Client: The target is the RapZ C-terminal domain-containing protein from a Saprospiraceae bacterium: MSDTGLKILVRSFSYKKRTLIDDTGHGIGFVFDMRAVDNPGRIEHMKVLSGQTAEVKTYLEDKTKMPSFLEHVKGLIDITVTNFLERGFSNLTINFGCTGGQHRSVYAAEWMNGYLVATYGVEVELVHLEKETWVRE

The starting nanobody, numbered sequentially like the target, is: QVQLAETGGGLVQPGGARTLSCAASESTGFIFAMGWYRQAPGKPRELVAEIDYKGYTDYGDSLKGRFTISRDNAANTVNLQMNNLAPEDTALYYCNAFVDLGREFKDYWGQGTQVTVSS

Here is the predicted structure of the unmutated complex.
Amino acid sequence: MSDTGLKILVRSFSYKKRTLIDDTGHGIGFVFDMRAVDNPGRIEHMKVLSGQTAEVKTYLEDKTKMPSFLEHVKGLIDITVTNFLERGFSNLTINFGCTGGQHRSVYAAEWMNGYLVATYGVEVELVHLEKETWVRE
Amino acid sequence: QVQLAETGGGLVQPGGARTLSCAASESTGFIFAMGWYRQAPGKPRELVAEIDYKGYTDYGDSLKGRFTISRDNAANTVNLQMNNLAPEDTALYYCNAFVDLGREFKDYWGQGTQVTVSS
Repeated sequence: MSDTGLKILVRSFSYKKRTLIDDTGHGIGFVFDMRAVDNPGRIEHMKVLSGQTAEVKTYLEDKTKMPSFLEHVKGLIDITVTNFLERGFSNLTINFGCTGGQHRSVYAAEWMNGYLVATYGVEVELVHLEKETWVRE
Repeated sequence: QVQLAETGGGLVQPGGARTLSCAASESTGFIFAMGWYRQAPGKPRELVAEIDYKGYTDYGDSLKGRFTISRDNAANTVNLQMNNLAPEDTALYYCNAFVDLGREFKDYWGQGTQVTVSS
């Protein structure tokens, strides 16, 4: 068990609802545009669900290019986190954006949080920036 | 096209339990998820519980723990166990199937089965 000192901020956001703010003072970090992945929000059934729900997760995993996209994201993140841990850097921010900030970006951020914790044991803060404005009805 | 056959509705005393069952007909599409929604008079239809083809579940707010969705042996049949029923649970309960038709996804709905919890 080690205390690495590296804290990773993982955020989901909407390209339509906001411009990202540097909350750590260490730069905006990575910004991954998830709009390249098919949008579950176009399906009326899923419009009121979020990327945290089992059904949206299953859809993104089985019916879209999300797994392939995240495999490439993982590769880039592994290089960066490994380097930052070796050099003793204190902060890294990873952002995932999509149009509504509710489905694709939320799924990707949740996935990344789980991956980082399981693989590196680093402190991760997960923030879904648009959660208060998600479509619920 | 999918047809849904609902059973199990009726009158229940407060604190009671009831199981709703829904069987889906054979379909040319792939049933992605099945579940239950409910609608009380003057209120919008709301999710009660849903189970996808992998067995993962979603529940409406505050219903997890009292209500449990499960799939039967046929995989095209879902059951909703409702425990500790209260007058607030009185509603028309609709079975739903969310089906992948290849070019689009489509919702199919049952006619609904009434659950009435006496006040």

Consultant: All structures and binding outcomes here come from computation, not from measurement.

Client: Is binding to the target preserved in the K54N variant?

Consultant: No, predicted binding falls sharply, and no reliable complex emerges. The binder's Lys54, in CDR2, lies against target Thr58 and forms a salt bridge with target Asp62. Asparagine is shorter and neutral, so it probably cannot replace that charge pairing.

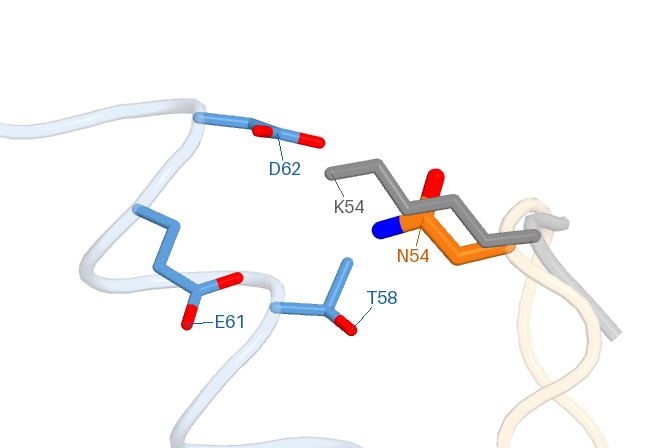
K54N laid onto the starting pose near target Thr58, Glu61 and Asp62, with the old side chain gray, the new one orange and target residues blue. Here and below, any dashes link polar atoms that lie close in one sampled model; only those that persist from model to model count as bonds in the text.

Client: Verdict on D107E?

Consultant: Strongly detrimental in the prediction, with no dependable pose. The binder's Asp107, in CDR3, rests on target His45 and hydrogen-bonds to it. Glutamate keeps the charge but adds a carbon, which may disturb that geometry in this particular setting.

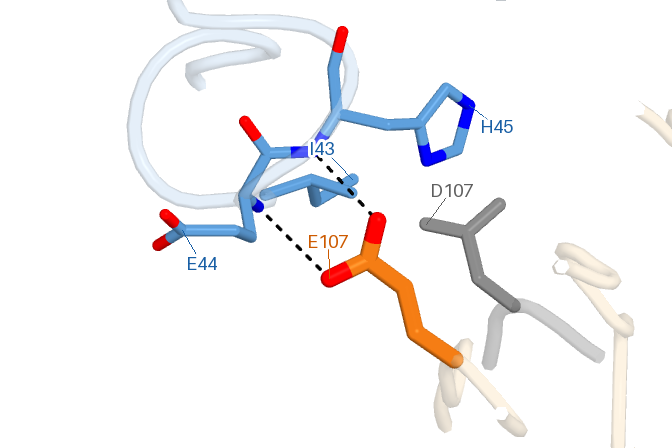
D107E beside target Ile43, Glu44 and His45.

Client: Is F30L something I'd regret ordering, binding-wise?

Consultant: No, it improves predicted binding, and this design becomes the reference, the best so far on which further mutations are made. In the binder's CDR1, Phe30 has no consistent target contact and Leu30 only grazes target Lys63, so the contacts don't explain the gain.

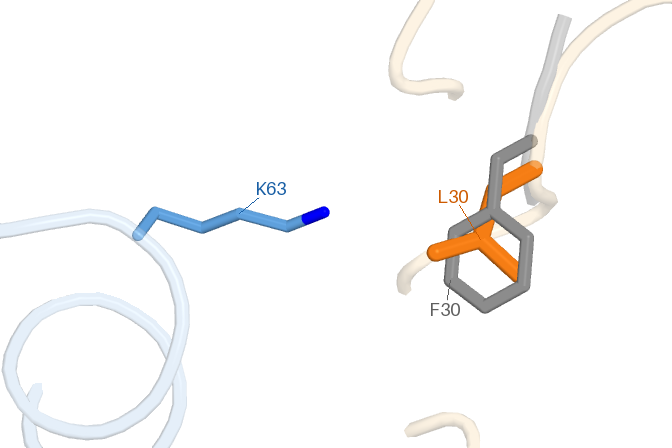
F30L near target Lys63.

Client: Might the E50D/T57S variant be expected to bind more poorly?

Consultant: No, it should bind better, and both CDR2 mutations are kept. The binder's Glu50 hydrogen-bonds to target His45; Asp50 gives that up and sits against target Glu55, still close to a like charge. Binder position 57 just brushes target Ala54 either way. The binder's Lys54 gains a salt bridge to target Glu61, which may help, but neither mutation can be credited alone.

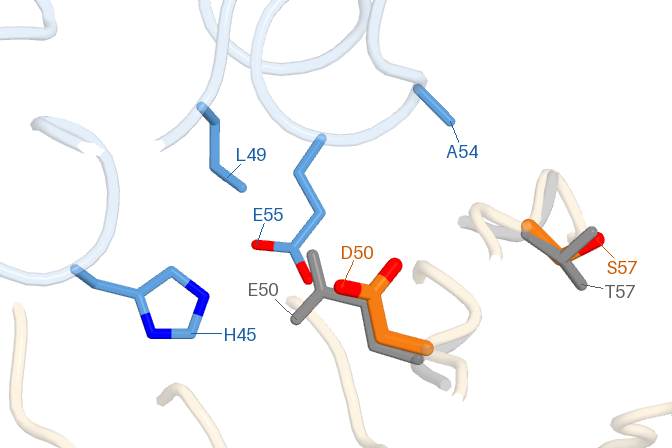
E50D/T57S with target His45, Leu49, Ala54 and Glu55.

Client: If F32M/Y53R/D58N were made, would binding suffer?

Consultant: Yes, badly, by the prediction, which finds no convincing complex. The binder's Phe32, in CDR1, covers target Met46, Glu55, Thr58, Tyr59 and Lys63. In its CDR2, Tyr53 rests on target Thr58 and hydrogen-bonds to Asp62, while the binder's Asp58 hydrogen-bonds to the target backbone at Ala54 and Glu55. Any of these could be the costly one to disturb.

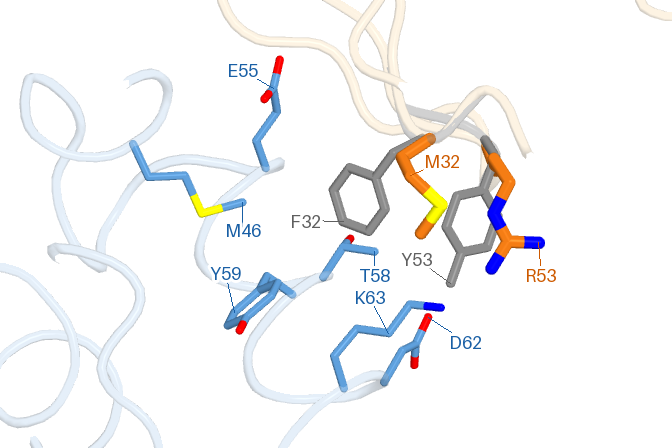
F32M and Y53R laid onto the reference pose, with target Met46, Glu55, Thr58, Tyr59, Asp62 and Lys63.

Client: Is binding preserved with D52T?

Consultant: Preserved and improved in the prediction, making this the new reference. In the binder's CDR2, Thr52 keeps the aspartate's hydrogen bond to target Thr58 and also nestles against target Ala54 and Glu55. A neutral side chain with a methyl group plausibly suits this acidic helix better. Binder Tyr53 and Tyr56 gain packing too, although Phe32, Asp50 and Phe98 lose some.

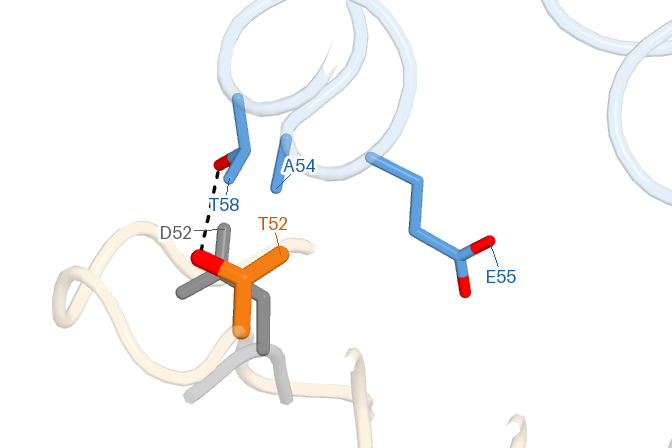
D52T against target Ala54, Glu55 and Thr58.

Client: Verdict on F32S?

Consultant: Highly detrimental to predicted binding. The binder's Phe32 spans target Met46, Glu55, Thr58 and Tyr59, whereas serine scarcely reaches Thr58. A small polar group probably leaves empty the space that the ring fills.

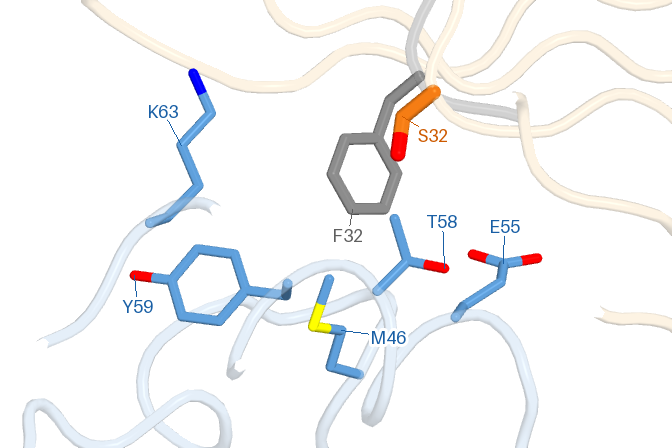
F32S with target Met46, Glu55, Thr58, Tyr59 and Lys63.

Client: Would I regret ordering F105W?

Consultant: Not really; predicted binding is about the same, so the reference stays. Either ring at this CDR3 position lies against target Ile43 and Tyr59. Binder Phe98 picks up target Ile43, while binder Tyr53 loses its packing against target Asp62. The site seems to accept a larger aromatic without rewarding it.

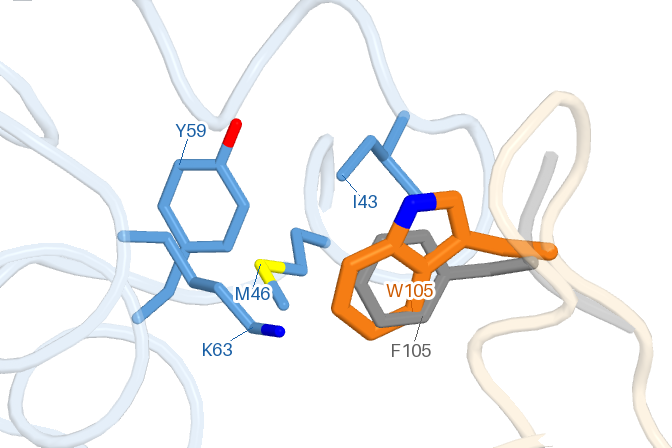
F105W with target Ile43, Met46, Tyr59 and Lys63.

Client: Might Y53N/Y56R be expected to bind more poorly?

Consultant: Yes, poorer binding is expected. The binder's Asn53 loses the tyrosine's hold on target Asp62 and hardly meets Thr58. In the same loop, Arg56 turns a hydrogen bond with target Glu61 into a salt bridge, but brings positive charge near target Lys57. Binder Lys54 also loses its salt bridges to target Glu61 and Asp62. Either mutation could be responsible.

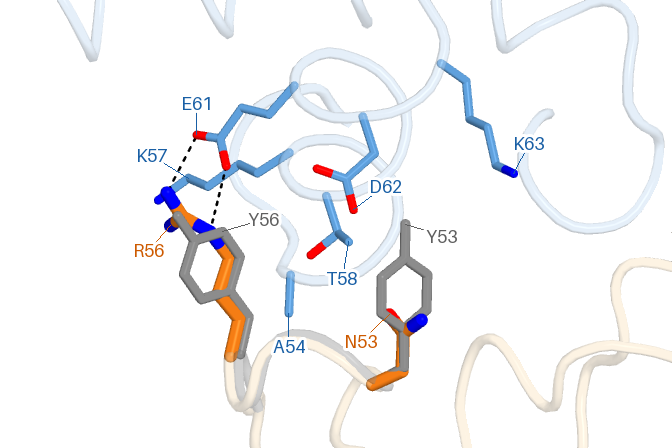
Y53N/Y56R with target Ala54, Lys57, Thr58, Glu61, Asp62 and Lys63.

Client: If N96E were made, would binding suffer?

Consultant: No, it is predicted to hold steady, and the mutation isn't kept. The binder's Asn96, in CDR3, only skims target His45. Glu96 sits near the like-charged target Glu55, apparently at little cost.

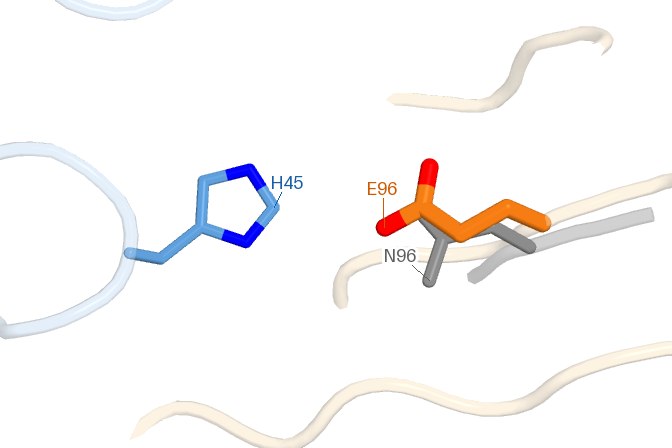
N96E near target His45.

Client: Is binding preserved in the T52W/Y56F variant?

Consultant: No, predicted binding is greatly reduced, with no trustworthy pose. Tryptophan may be too bulky for the place binder Thr52 occupies against target Ala54, Glu55 and Thr58. Phenylalanine lacks the hydroxyl with which binder Tyr56 bonds to target Glu61. Their separate costs are unknown.

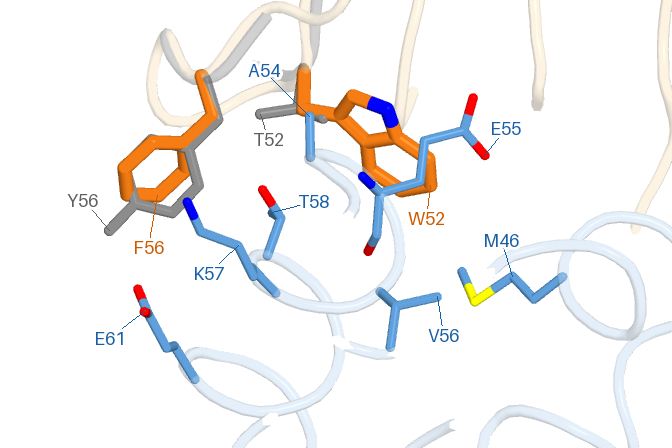
T52W/Y56F laid onto the reference pose, with target Met46, Ala54, Glu55, Val56, Lys57, Thr58 and Glu61.

Client: Verdict on L30G?

Consultant: Neutral in the prediction, so Leu30 stays. The binder's light touch on target Lys63 from this position disappears, while its Phe32 regains contact with that lysine. The leucine side chain seems to contribute little directly.

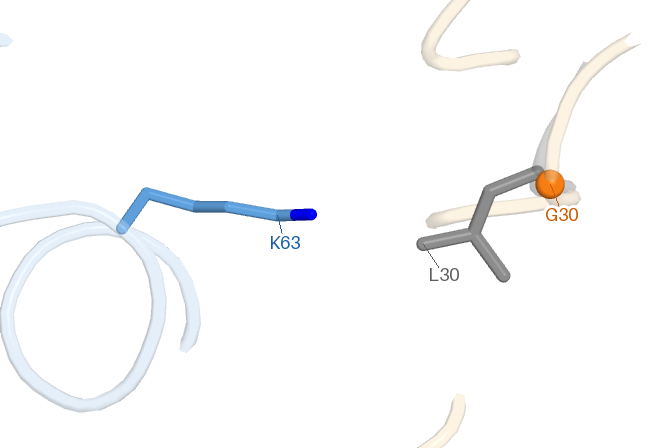
L30G near target Lys63.

Client: Is Y53K/D58N something I'd regret ordering?

Consultant: Probably; predicted binding gets much worse, and no credible complex forms. Lysine could in principle pair with target Asp62, but it lacks the ring that binder Tyr53 lays against target Thr58 and Asp62. Asn58 removes the charge from the binder side chain that hydrogen-bonds to the backbone of target Ala54. As before, these positions change together, so the blame can't be divided.

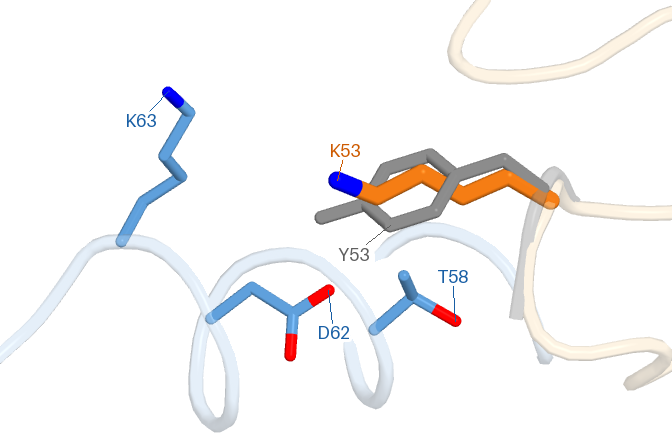
Y53K with target Thr58, Asp62 and Lys63.

Client: Might F32I/F98L be expected to bind more poorly?

Consultant: Yes, far poorer binding is expected. The binder's Ile32 keeps none of the phenylalanine's steady contacts. In CDR3, Leu98 retains target His45 but loses Met46. Together with F32S, this suggests that position 32 needs a broad ring and that hydrophobicity isn't enough, though F98L may share the cost.

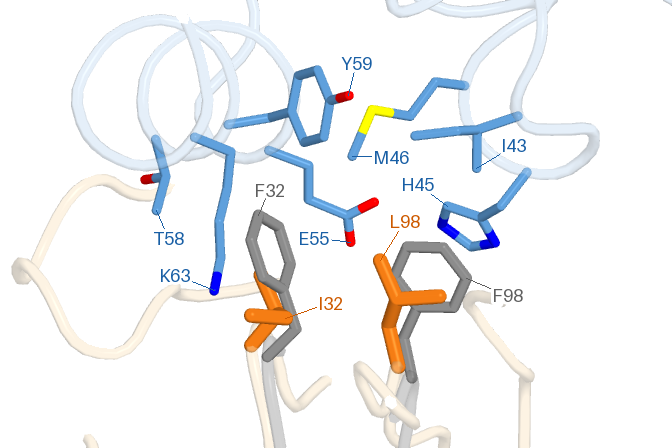
F32I/F98L with target Ile43, His45, Met46, Glu55, Thr58, Tyr59 and Lys63.

Client: If L30R/T52D/Y56R were made, would binding suffer?

Consultant: Yes, it is predicted to suffer. The binder's Arg30 puts positive charge near target Lys63. Its Asp52 still bonds to target Thr58 but no longer lies against Ala54 and Glu55, undoing an earlier helpful mutation. Its Arg56 leaves target Ala54 and Lys57 for Thr58 and forms a salt bridge with Glu61, which apparently doesn't offset the combined losses.

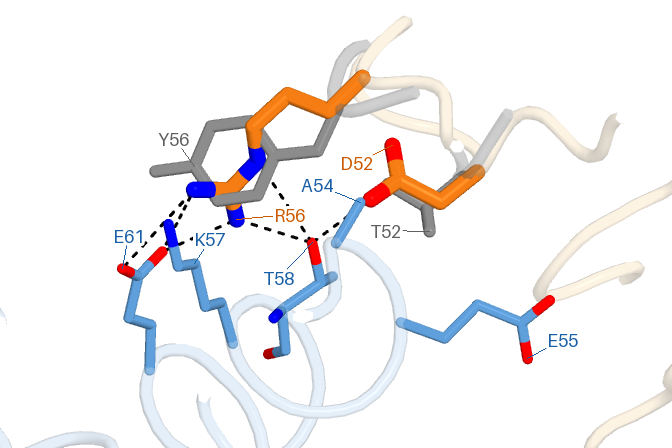
Y56R and T52D with target Ala54, Glu55, Lys57, Thr58 and Glu61.

Client: Is binding preserved with D50E/F98W/D107E?

Consultant: Preserved and improved, according to the prediction, and this becomes the reference. The binder's restored Glu50 presses against target Glu55 despite their like charges. Its Trp98 stays on target His45 but leaves Met46, and its Glu107 gives up the hydrogen bond to His45. Meanwhile binder Phe105 gains target His45 and Met46, and binder Lys54 settles against target Glu61.

That repacking may explain the gain, though no single mutation can claim it. D107E alone is very damaging in the starting design, so its effect seems to depend on the surrounding residues.

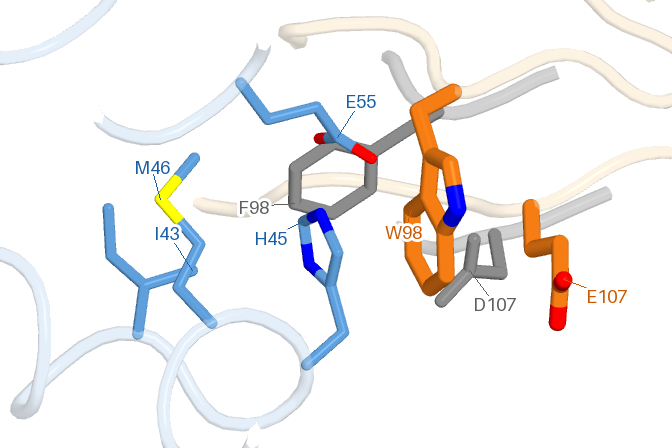
F98W and D107E with target Ile43, His45, Met46 and Glu55.

Client: Verdict on Y56R by itself?

Consultant: Detrimental to predicted binding, so Tyr56 stays. The binder's Arg56 still lies against target Ala54 and Lys57 and forms a salt bridge with Glu61, but binder Lys54 loses its own packing and salt bridge there. Arginine may simply take over an existing partner while adding repulsion from target Lys57. Every design containing it falls behind its reference.

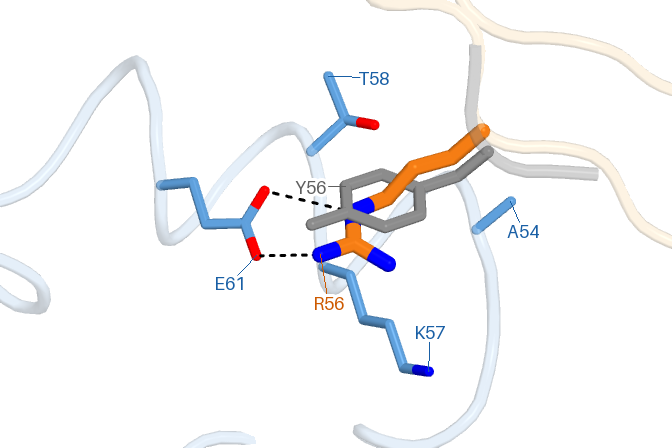
Y56R with target Ala54, Lys57, Thr58 and Glu61.

Client: Which design is best overall?

Consultant: The one from D50E/F98W/D107E. It differs from the start by F30L/D52T/T57S/F98W/D107E and is predicted to bind far better, with a confidently modelled interface: QVQLAETGGGLVQPGGARTLSCAASESTGLIFAMGWYRQAPGKPRELVAEITYKGYSDYGDSLKGRFTISRDNAANTVNLQMNNLAPEDTALYYCNAWVDLGREFKEYWGQGTQVTVSS

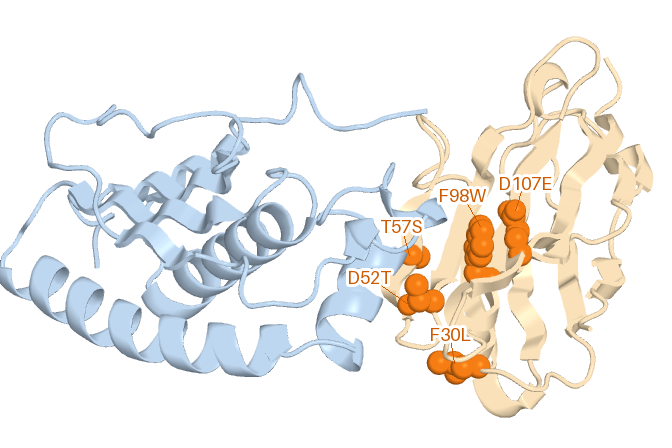
The whole final complex, with the target pale blue, the binder pale orange and side chains that differ from the start as orange spheres.

Client: So what does this target want from a binder?

Consultant: The predictions favor close coverage of the target's helical stretch from Ala54 to Lys63, plus nearby Ile43, His45 and Met46. Aromatic rings supply much of it: binder Phe32 over target Met46, Glu55, Thr58 and Tyr59, tryptophan or phenylalanine at binder position 98 against target His45, and either ring at binder position 105 against target Ile43 and Tyr59.

In the binder's CDR2, they favor a small, neutral Thr52 bonding to target Thr58, and Lys54 pairing with target Glu61 and Asp62. Binder Tyr53 and Tyr56 add packing and hydrogen bonds to those same acids. Binder Asp58, on the target backbone at Ala54, is best kept, though it is never changed alone. Binder Asp100 pairs with target Lys63 but is untested, while binder positions 30 and 96 tolerate some change.

On the binder, the predictions argue against shrinking Phe32, neutralizing Lys54, putting arginine at 56, or using aspartate and possibly a bulky ring at 52. A new salt bridge can displace an existing one, and even a conservative mutation such as D107E needs judging in context.